# Mutations in an antibody Fv designed against a class I SAM-dependent methyltransferase

The target was a class I SAM-dependent methyltransferase from Gammaproteobacteria, possibly a single domain of it.

Target sequence: IESRRLVTDAAIIEAALALRPRRALDIGCGEGWLCRALAERGVAMCGADASPALIATARAVGGADYHVCSHADLSGVGLGRFDLLL

Starting Fv, with heavy (HC) and light (LC) variable domains each numbered sequentially: VH: QVQLVQSGAEVKKPGASVKVSCKASGYNFTKRWIHWVRQAPGQGLEWMGEILPEFDLINYNEKFKSRVTMTRDTSTSTVYMELSSLRSEDTAVYYCARFSPYGRFDLWGQGTTVTVSS VL: DIQMTQSPSSLSASVGDRVTITCRASQGDEGGLAWYQQKPGKAPKLLIYSASTLYTGVPSRFSGSGSGTDFTFTISSLQPEDIATYYCQQSISFSGTFGQGTKLEIK

Modelled complex:
Amino acid sequence: IESRRLVTDAAIIEAALALRPRRALDIGCGEGWLCRALAERGVAMCGADASPALIATARAVGGADYHVCSHADLSGVGLGRFDLLL
Amino acid sequence: QVQLVQSGAEVKKPGASVKVSCKASGYNFTKRWIHWVRQAPGQGLEWMGEILPEFDLINYNEKFKSRVTMTRDTSTSTVYMELSSLRSEDTAVYYCARFSPYGRFDLWGQGTTVTVSS
Amino acid sequence: DIQMTQSPSSLSASVGDRVTITCRASQGDEGGLAWYQQKPGKAPKLLIYSASTLYTGVPSRFSGSGSGTDFTFTISSLQPEDIATYYCQQSISFSGTFGQGTKLEIK
């Protein structure tokens, strides 16, 4: 499971970075693993998740700008402009 | 020590090529974008392109795309920039720089002077 | 492409003066602006990122402010070692990302 996840994670990271995003939003970011991975490689990251508990965990680790927000509410929140949505 | 060390000065004739190296040390080389920026005498900074060594992802400034090639060797923590079909206006100092979204270019190589003269 | 307009293009000031340089972006920059110092014959050095955050080891006489399209870089009390060219850099696009530079000289 861990080795399959590492291969899948790398493929996701590479695919996102190949689009050359400057600022990206991770919708349903959970505790922020993808936000941190992309930020390490030079993407300005914002993460949104409906779970206050997961966002609290994500903020404690840091590495991106995190928001408690459902997918349906994203258009009304005013998070700014992104050149990639995940 | 965290640093980027570039190859030495080059003198070239018009029509030749130059390949500049940039060796990284003291940090995780593969996960950080390296950019190339040049500066002609008395001029400002001109962005040439970027490479992410981990995935060999490359983006070129369109002005140079037909003449520039960026490569990397992860075993030596080195990136390369090759500029072909040199002209006198390519005379410049060529810098490599490490990218950080929060600090932009927080680490620069010392520069490589390339002189193109007939 | 994003245009960066630095003002002034050159500036002459006395030791101890307050020096102000501005940078205007053609589009709003939500990631903030970076400022670099380049002394003759040397690579640029990062001074300020995210518009106002001093990079590690940068003297406190340097500061930055601004948001959106208008950004300001300030040296509160000019020192002789501050002779350099200063560049702003926007965070939105890499192509054409630098201002044209401001050459600072001591009277």
């Amino acid at each position: 499971i861990e080795s399959r996840r590492l291969v899948t994670d790398a493929a996701i990271i590479e695919a996102a970075l190949a689009l050359r995003p400057r600022r990206a939003l991770d919708i349903g970011c959970g505790e922020g693993w993808l936000c941190r991975a992309l930020a390490e490689r030079g993407v300005a990251m914002c993460g949104a998740d409906a779970s206050p508990a997961l966002i609290a965990t994500a903020r404690a680790v840091g590495g991106a700008d995190y928001h408690v927000c459902s997918h349906a509410d994203l258009s009304g929140v005013g998070l700014g402009r992104f050149d990639l949505l995940l | 020590q965290v640093q980027l060390v570039q190859s030495g000065a080059e003198v070239k004739k018009p029509g030749a090529s130059v390949k500049v190296s940039c060796k990284a040390s003291g940090y995780n080389f593969t996960k950080r974008w390296i950019h190339w920026v040049r500066q002609a005498p008395g001029q400002g900074l001109e962005w040439m392109g970027e490479i992410l060594p981990e995935f060999d992802l490359i983006n070129y400034n369109e002005k140079f795309k037909s003449r520039v090639t960026m490569t990397r060797d992860t075993s030596t923590s080195t990136v390369y920039m090759e500029l072909s079909s040199l002209r006198s206006e390519d005379t410049a100092v060529y810098y490599c720089a490490r990218f950080s979204p929060y600090g932009r270019f927080d680490l620069w190589g010392q520069g490589t002077t390339v002189t193109v003269s007939s | 492409d994003i245009q960066m307009t630095q003002s002034p293009s050159s500036l002459s000031a006395s030791v101890g003066d307050r020096v102000t340089i501005t940078c205007r972006a053609s589009q709003g920059d939500e990631g903030g602006l970076a400022w670099y110092q380049q002394k003759p014959g040397k690579a640029p050095k990062l001074l300020i990122y995210s518009a106002s955050t001093l990079y590690t080891g940068v003297p406190s006489r340097f500061s930055g402010s601004g948001s959106g399209t208008d950004f300001t870089f300030t040296i509160s009390s000019l020192q002789p070692e501050d002779i350099a060219t200063y560049y702003c850099q926007q965070s939105i696009s890499f192509s054409g990302t630098f201002g044209q530079g401001t050459k600072l000289e001591i009277k």

All structures and binding effects were computed, not measured, and may be mistaken.

## The framework-adjacent CDR positions and CDR-L3

Step 1 tested HC I58M/LC S91R, a probable impairment of binding. In CDR-H2, I58 had no persistent contact, and methionine only grazed target R20. In CDR-L3, position 91 exchanged slight contact with target R22 for slight contact with V43 and A44. Added positive charge may be unwelcome on this arginine-rich surface, but the mutations were not tested separately.

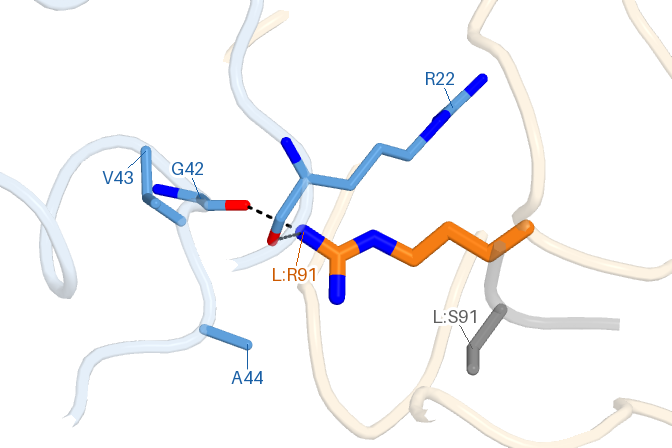
LC S91R beside target R22, G42, V43 and A44, with the old side chain gray, the new one orange and target residues blue. Here and below, any dashes link polar atoms that lie close in one sampled model; the text follows the consensus of the predictions, so the two can differ.

After HC W33F in step 2, the binder was predicted to bind more loosely. This CDR-H1 tryptophan had hydrogen-bonded to the backbone of target R41. Phenylalanine, which lacks a side-chain donor, lay against target R20 instead. New contact between HC Y102 and target A44 apparently did not compensate.

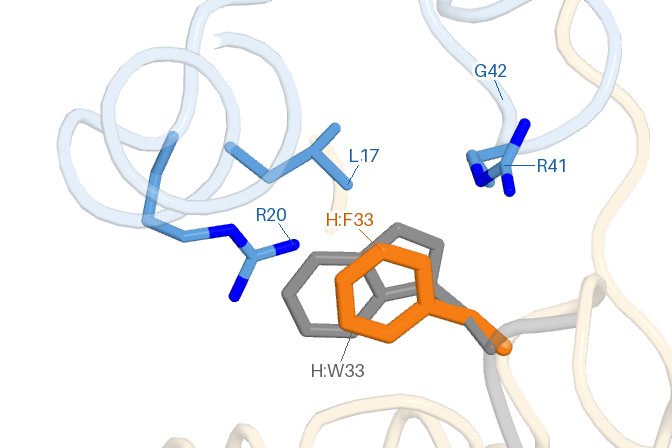
HC W33F with target L17, R20, R41 and G42.

In step 3, variant HC E50I was modelled as a severely compromised binder. The CDR-H2 glutamate had only brushed target R20, yet with isoleucine the complex could not be placed reliably. Losing a negative charge near that arginine may have mattered, although so slight a contact does not explain so large an effect.

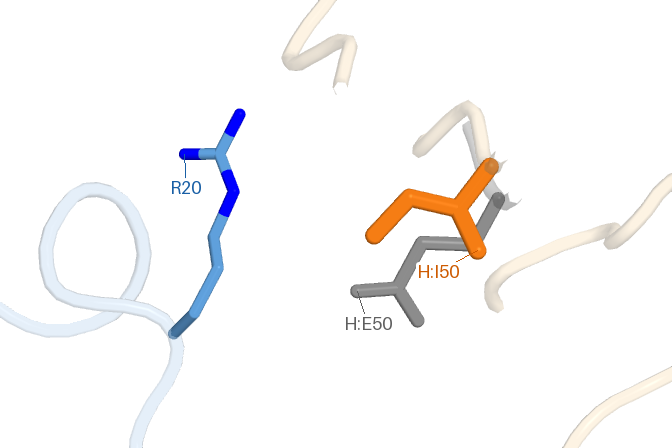
HC E50I with target R20.

## CDR-H3, CDR-L1 and the target's loop and strand residues

In step 4, HC F99Y/S100Q was predicted to enhance affinity. Within CDR-H3, F99 had rested on target G42, whereas tyrosine lay against R22. S100 had no stable contact, and the longer glutamine just reached G42. Elsewhere, HC L52 gained contact with target L17, HC Y102 with A44, and LC E30 with R81. The benefit could not be assigned to either mutation, and both entered the parent sequence.

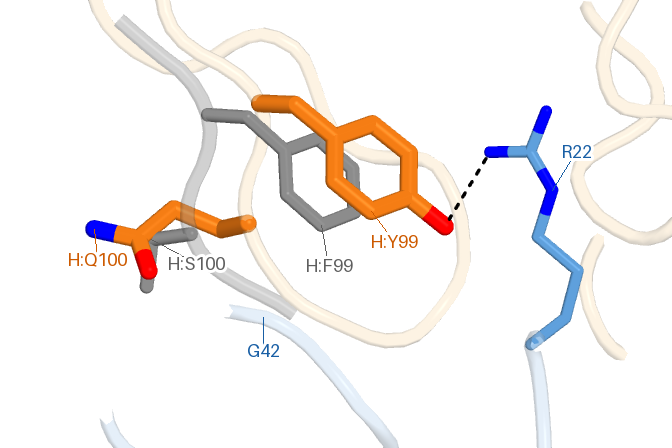
HC F99Y/S100Q with target R22 and G42.

Step 5 introduced LC G32F, a probable improvement. The CDR-L1 glycine had made no lasting contact, but phenylalanine settled against target R22, R23 and A44. An aromatic ring suits both arginine side chains and an alanine methyl, and it plausibly filled vacant space. HC R32 also gained contact with target E40. The mutation was retained.

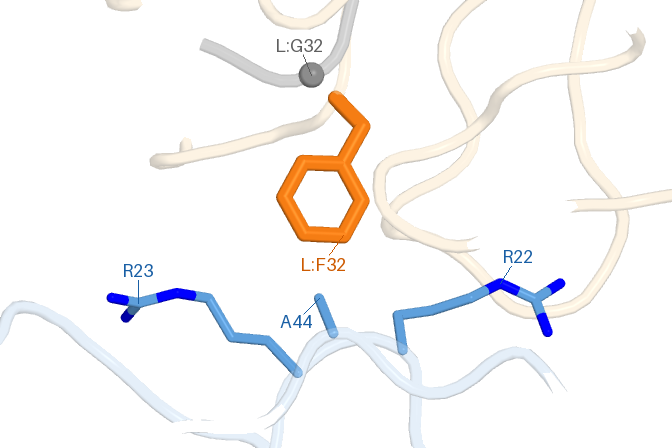
LC G32F with target R22, R23 and A44.

After HC E50D/LC F32Q in step 6, binding was expected to weaken. HC E50 by now formed a salt bridge with target R20, which the shorter aspartate preserved. Glutamine, however, lost the ring's contacts with target R22, R23 and A44. That loss was the likelier cause, in line with step 5, though the aspartate may have contributed.

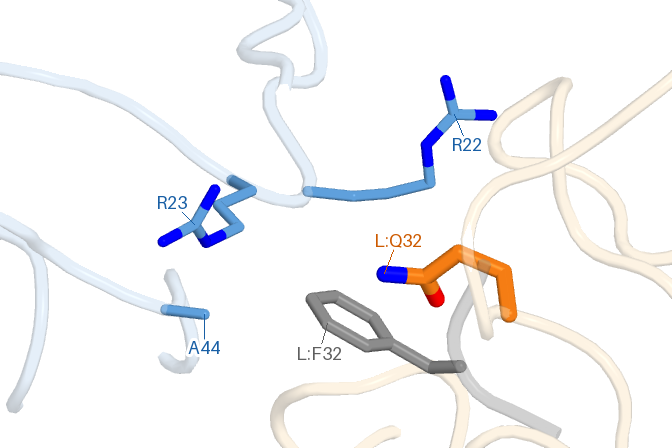
LC F32Q with target R22, R23 and A44.

## The target helix ending at R41

In step 7, variant HC R32K was modelled as an improved binder and became the parent sequence. The CDR-H1 arginine had both leaned on target E40 and hydrogen-bonded to its backbone. Lysine kept the hydrogen bond and the positive charge but gave up the packing, so the contacts did not explain the gain.

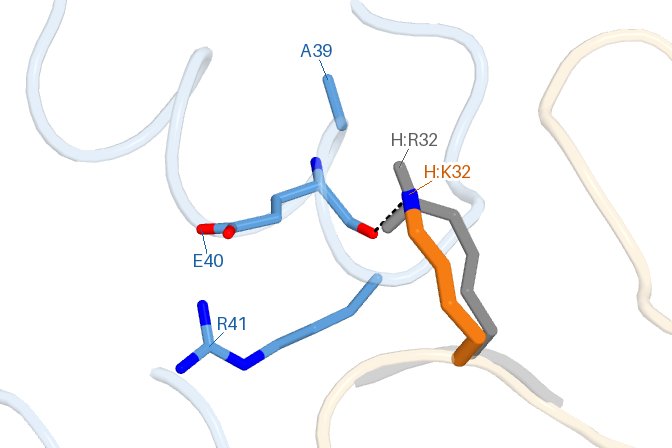
HC R32K with target A39, E40 and R41.

In step 8, HC E54R was predicted to reduce affinity sharply. The CDR-H2 glutamate had formed a salt bridge with target R41, and the arginine variant yielded no dependable binding geometry. The charge reversal presumably turned attraction into repulsion.

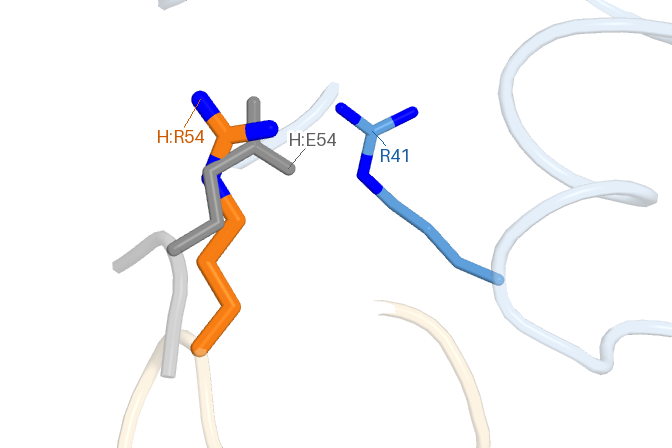
HC E54R with target R41.

## The target's L17–R22 segment

Step 9 tested LC F94G, which probably made little difference to binding. The CDR-L3 phenylalanine had lain against target R22, while glycine only skimmed R20 and R22. New contacts may have offset the missing ring: LC S93 hydrogen-bonded to the target R20 backbone, and HC L52 met target L17. The parent sequence was unchanged.

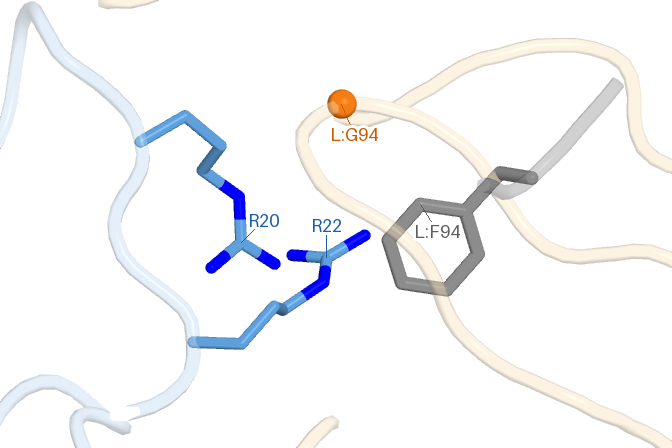
LC F94G with target R20 and R22, the old binder superimposed on the new pose.

After HC W33N/L57V in step 10, the binder was predicted to hold less tightly. Asparagine kept the hydrogen bond to the target R41 backbone. In CDR-H2, the shorter valine scarcely reached target L17 and A18, which leucine had covered. The salt bridge between HC E50 and target R20 was also lost, while HC L52 and LC E30 gained contact with target L17 and R81, respectively. Either mutation could have been responsible, but keeping the hydrogen bond was not enough to preserve the predicted affinity.

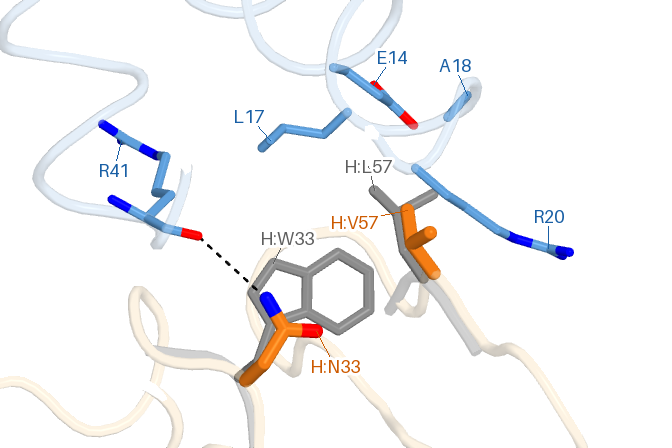
HC W33N/L57V with target E14, L17, A18, R20 and R41.

In step 11, variant HC N59Y was modelled as equivalent to the parent sequence and was not adopted. Both residues at this CDR-H2 position rested against target R20, and tyrosine added a hydrogen bond to the A18 backbone. That bond may have done little more than replace one to water.

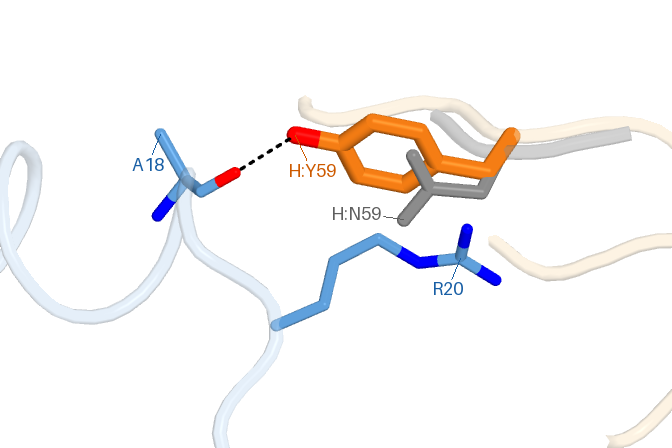
HC N59Y with target A18 and R20.

In step 12, HC L52G was predicted to lower affinity. Leucine had touched target L17 only lightly, and glycine made no sustained contact. HC W33 and LC F94 gained contact with target R20, and HC P53 with R41, but HC K31 lost its salt bridge to E40. These scattered shifts suggested that the leucine helped to hold CDR-H2 and its neighbors in position.

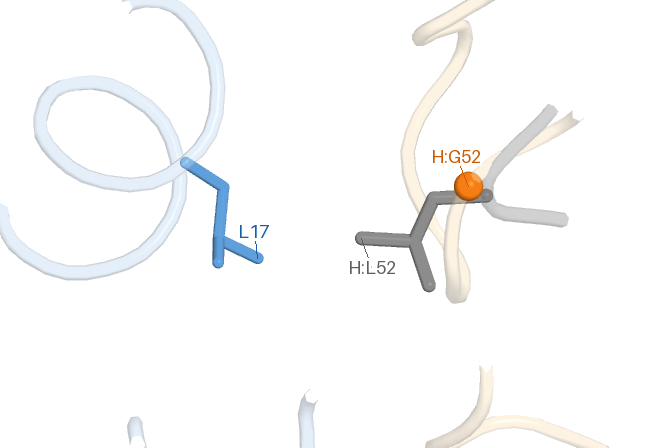
HC L52G with target L17.

## The target's strand residues and flanking helices

Step 13 tested HC Y102W, a probably neutral change that was not kept. The CDR-H3 tyrosine had covered target A44, and the larger indole also reached R23. HC W33 and E50 gained packing against target R20 as HC N59 lost it, and LC S93 formed a backbone hydrogen bond with target R22. Contacts were redistributed without a net predicted benefit.

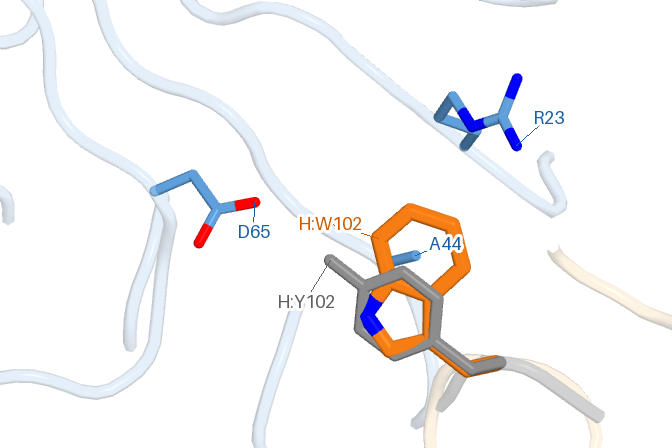
HC Y102W with target R23, A44 and D65.

After HC L57F in step 14, the binder was expected to bind much as before, and leucine was kept. Phenylalanine preserved the contacts with target L17 and A18 and extended to E14, while LC F94 gained contact with target R20. Leucine seemed already large enough for this nonpolar patch of helix.

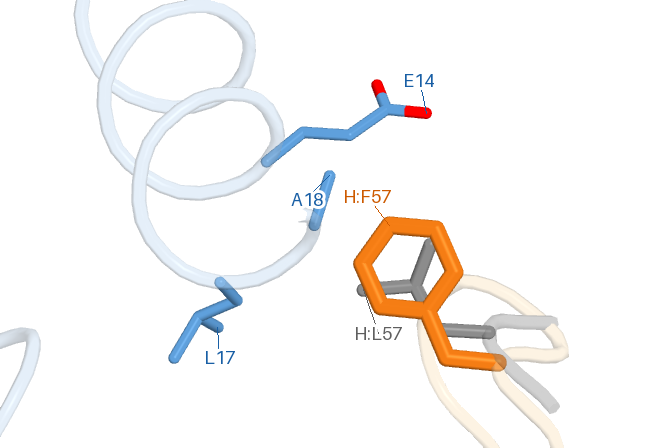
HC L57F with target E14, L17 and A18.

In step 15, variant HC K31W was modelled as comparable to the parent sequence, which stood. The CDR-H1 lysine had lain along target E40 and R41, forming a salt bridge with the former but sitting near the like charge of the latter. Tryptophan kept the packing without either charge interaction, and HC K32 took over the salt bridge, possibly explaining the tolerance. HC L52 and LC E30 again gained contact with target L17 and R81.

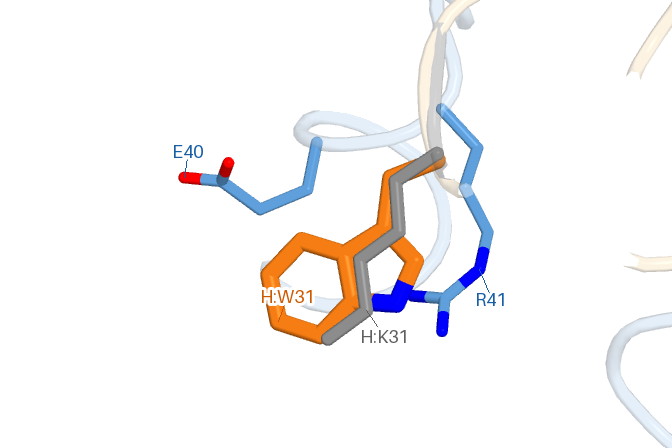
HC K31W with target E40 and R41.

In step 16, LC I92V was predicted to be affinity-neutral and was not carried forward. Both side chains made only glancing contact with target R22, so removing one carbon at this CDR-L3 position presumably cost little.

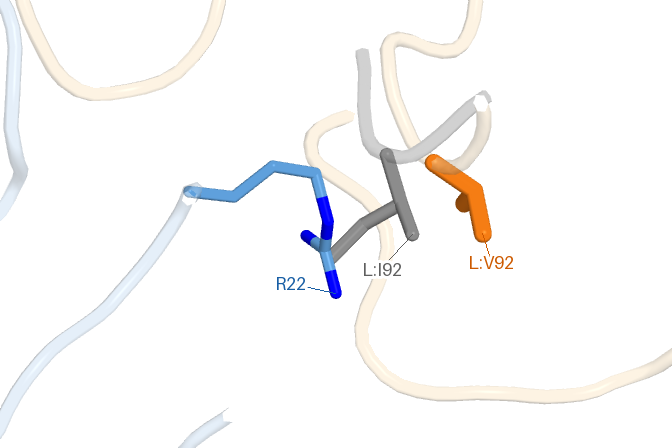
LC I92V with target R22.

Step 17 tested HC F55K, a probable impairment. The CDR-H2 phenylalanine had spanned target I13, E14 and L17 on one helix face. Lysine contacted only E14 and formed no salt bridge with it. Uncovering the two hydrophobic residues was the likely cost.

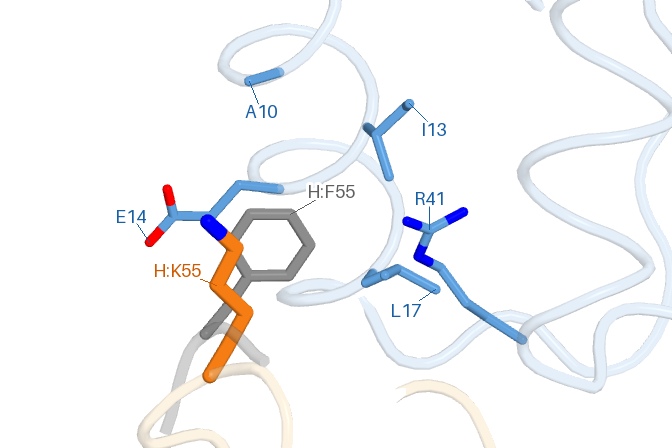
HC F55K with target A10, I13, E14, L17 and R41.

## What the predictions favored on this target

The best design was the product of step 7, carrying HC R32K/F99Y/S100Q and LC G32F. It was predicted to bind far better than the starting Fv, with a confidently modelled interface.

Final sequence: VH: QVQLVQSGAEVKKPGASVKVSCKASGYNFTKKWIHWVRQAPGQGLEWMGEILPEFDLINYNEKFKSRVTMTRDTSTSTVYMELSSLRSEDTAVYYCARYQPYGRFDLWGQGTTVTVSS VL: DIQMTQSPSSLSASVGDRVTITCRASQGDEGFLAWYQQKPGKAPKLLIYSASTLYTGVPSRFSGSGSGTDFTFTISSLQPEDIATYYCQQSISFSGTFGQGTKLEIK

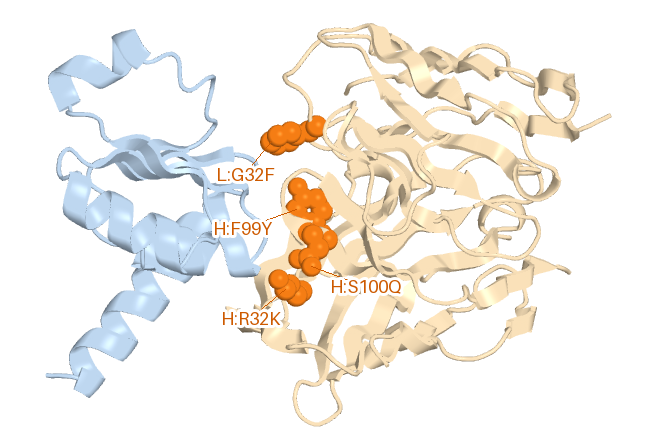
The whole final complex, with the target pale blue, the binder pale orange and side chains that differ from the start as orange spheres.

The predictions favored acidic side chains opposite the target's arginines, with HC E50 paired to R20 and HC E54 to R41. Near target E40 and R41, they favored lysine over arginine at HC 32 and tryptophan at HC 33, both hydrogen-bonding to the target backbone.

Nonpolar and aromatic side chains carried much of the rest. HC F55 and a leucine or phenylalanine at HC 57 covered the target helix from I13 to A18, apparently supported by HC L52. LC F32 covered target R22, R23 and A44. In CDR-H3, the Y99/Q100 pair was favored as a unit, and Y99, P101 and Y102 lay along target G42 to A44 in the final model.

HC 31, 59 and 102 and LC 92 and 94 tolerated the substitutions tried, and extra contacts did not by themselves raise predicted affinity. The predictions argued most strongly against replacing HC E50 with a hydrophobic residue or reversing the charge of HC E54. They also disfavored removing the donor at HC 33, the side chain at HC 52, or the ring at HC 55 and probably LC 32.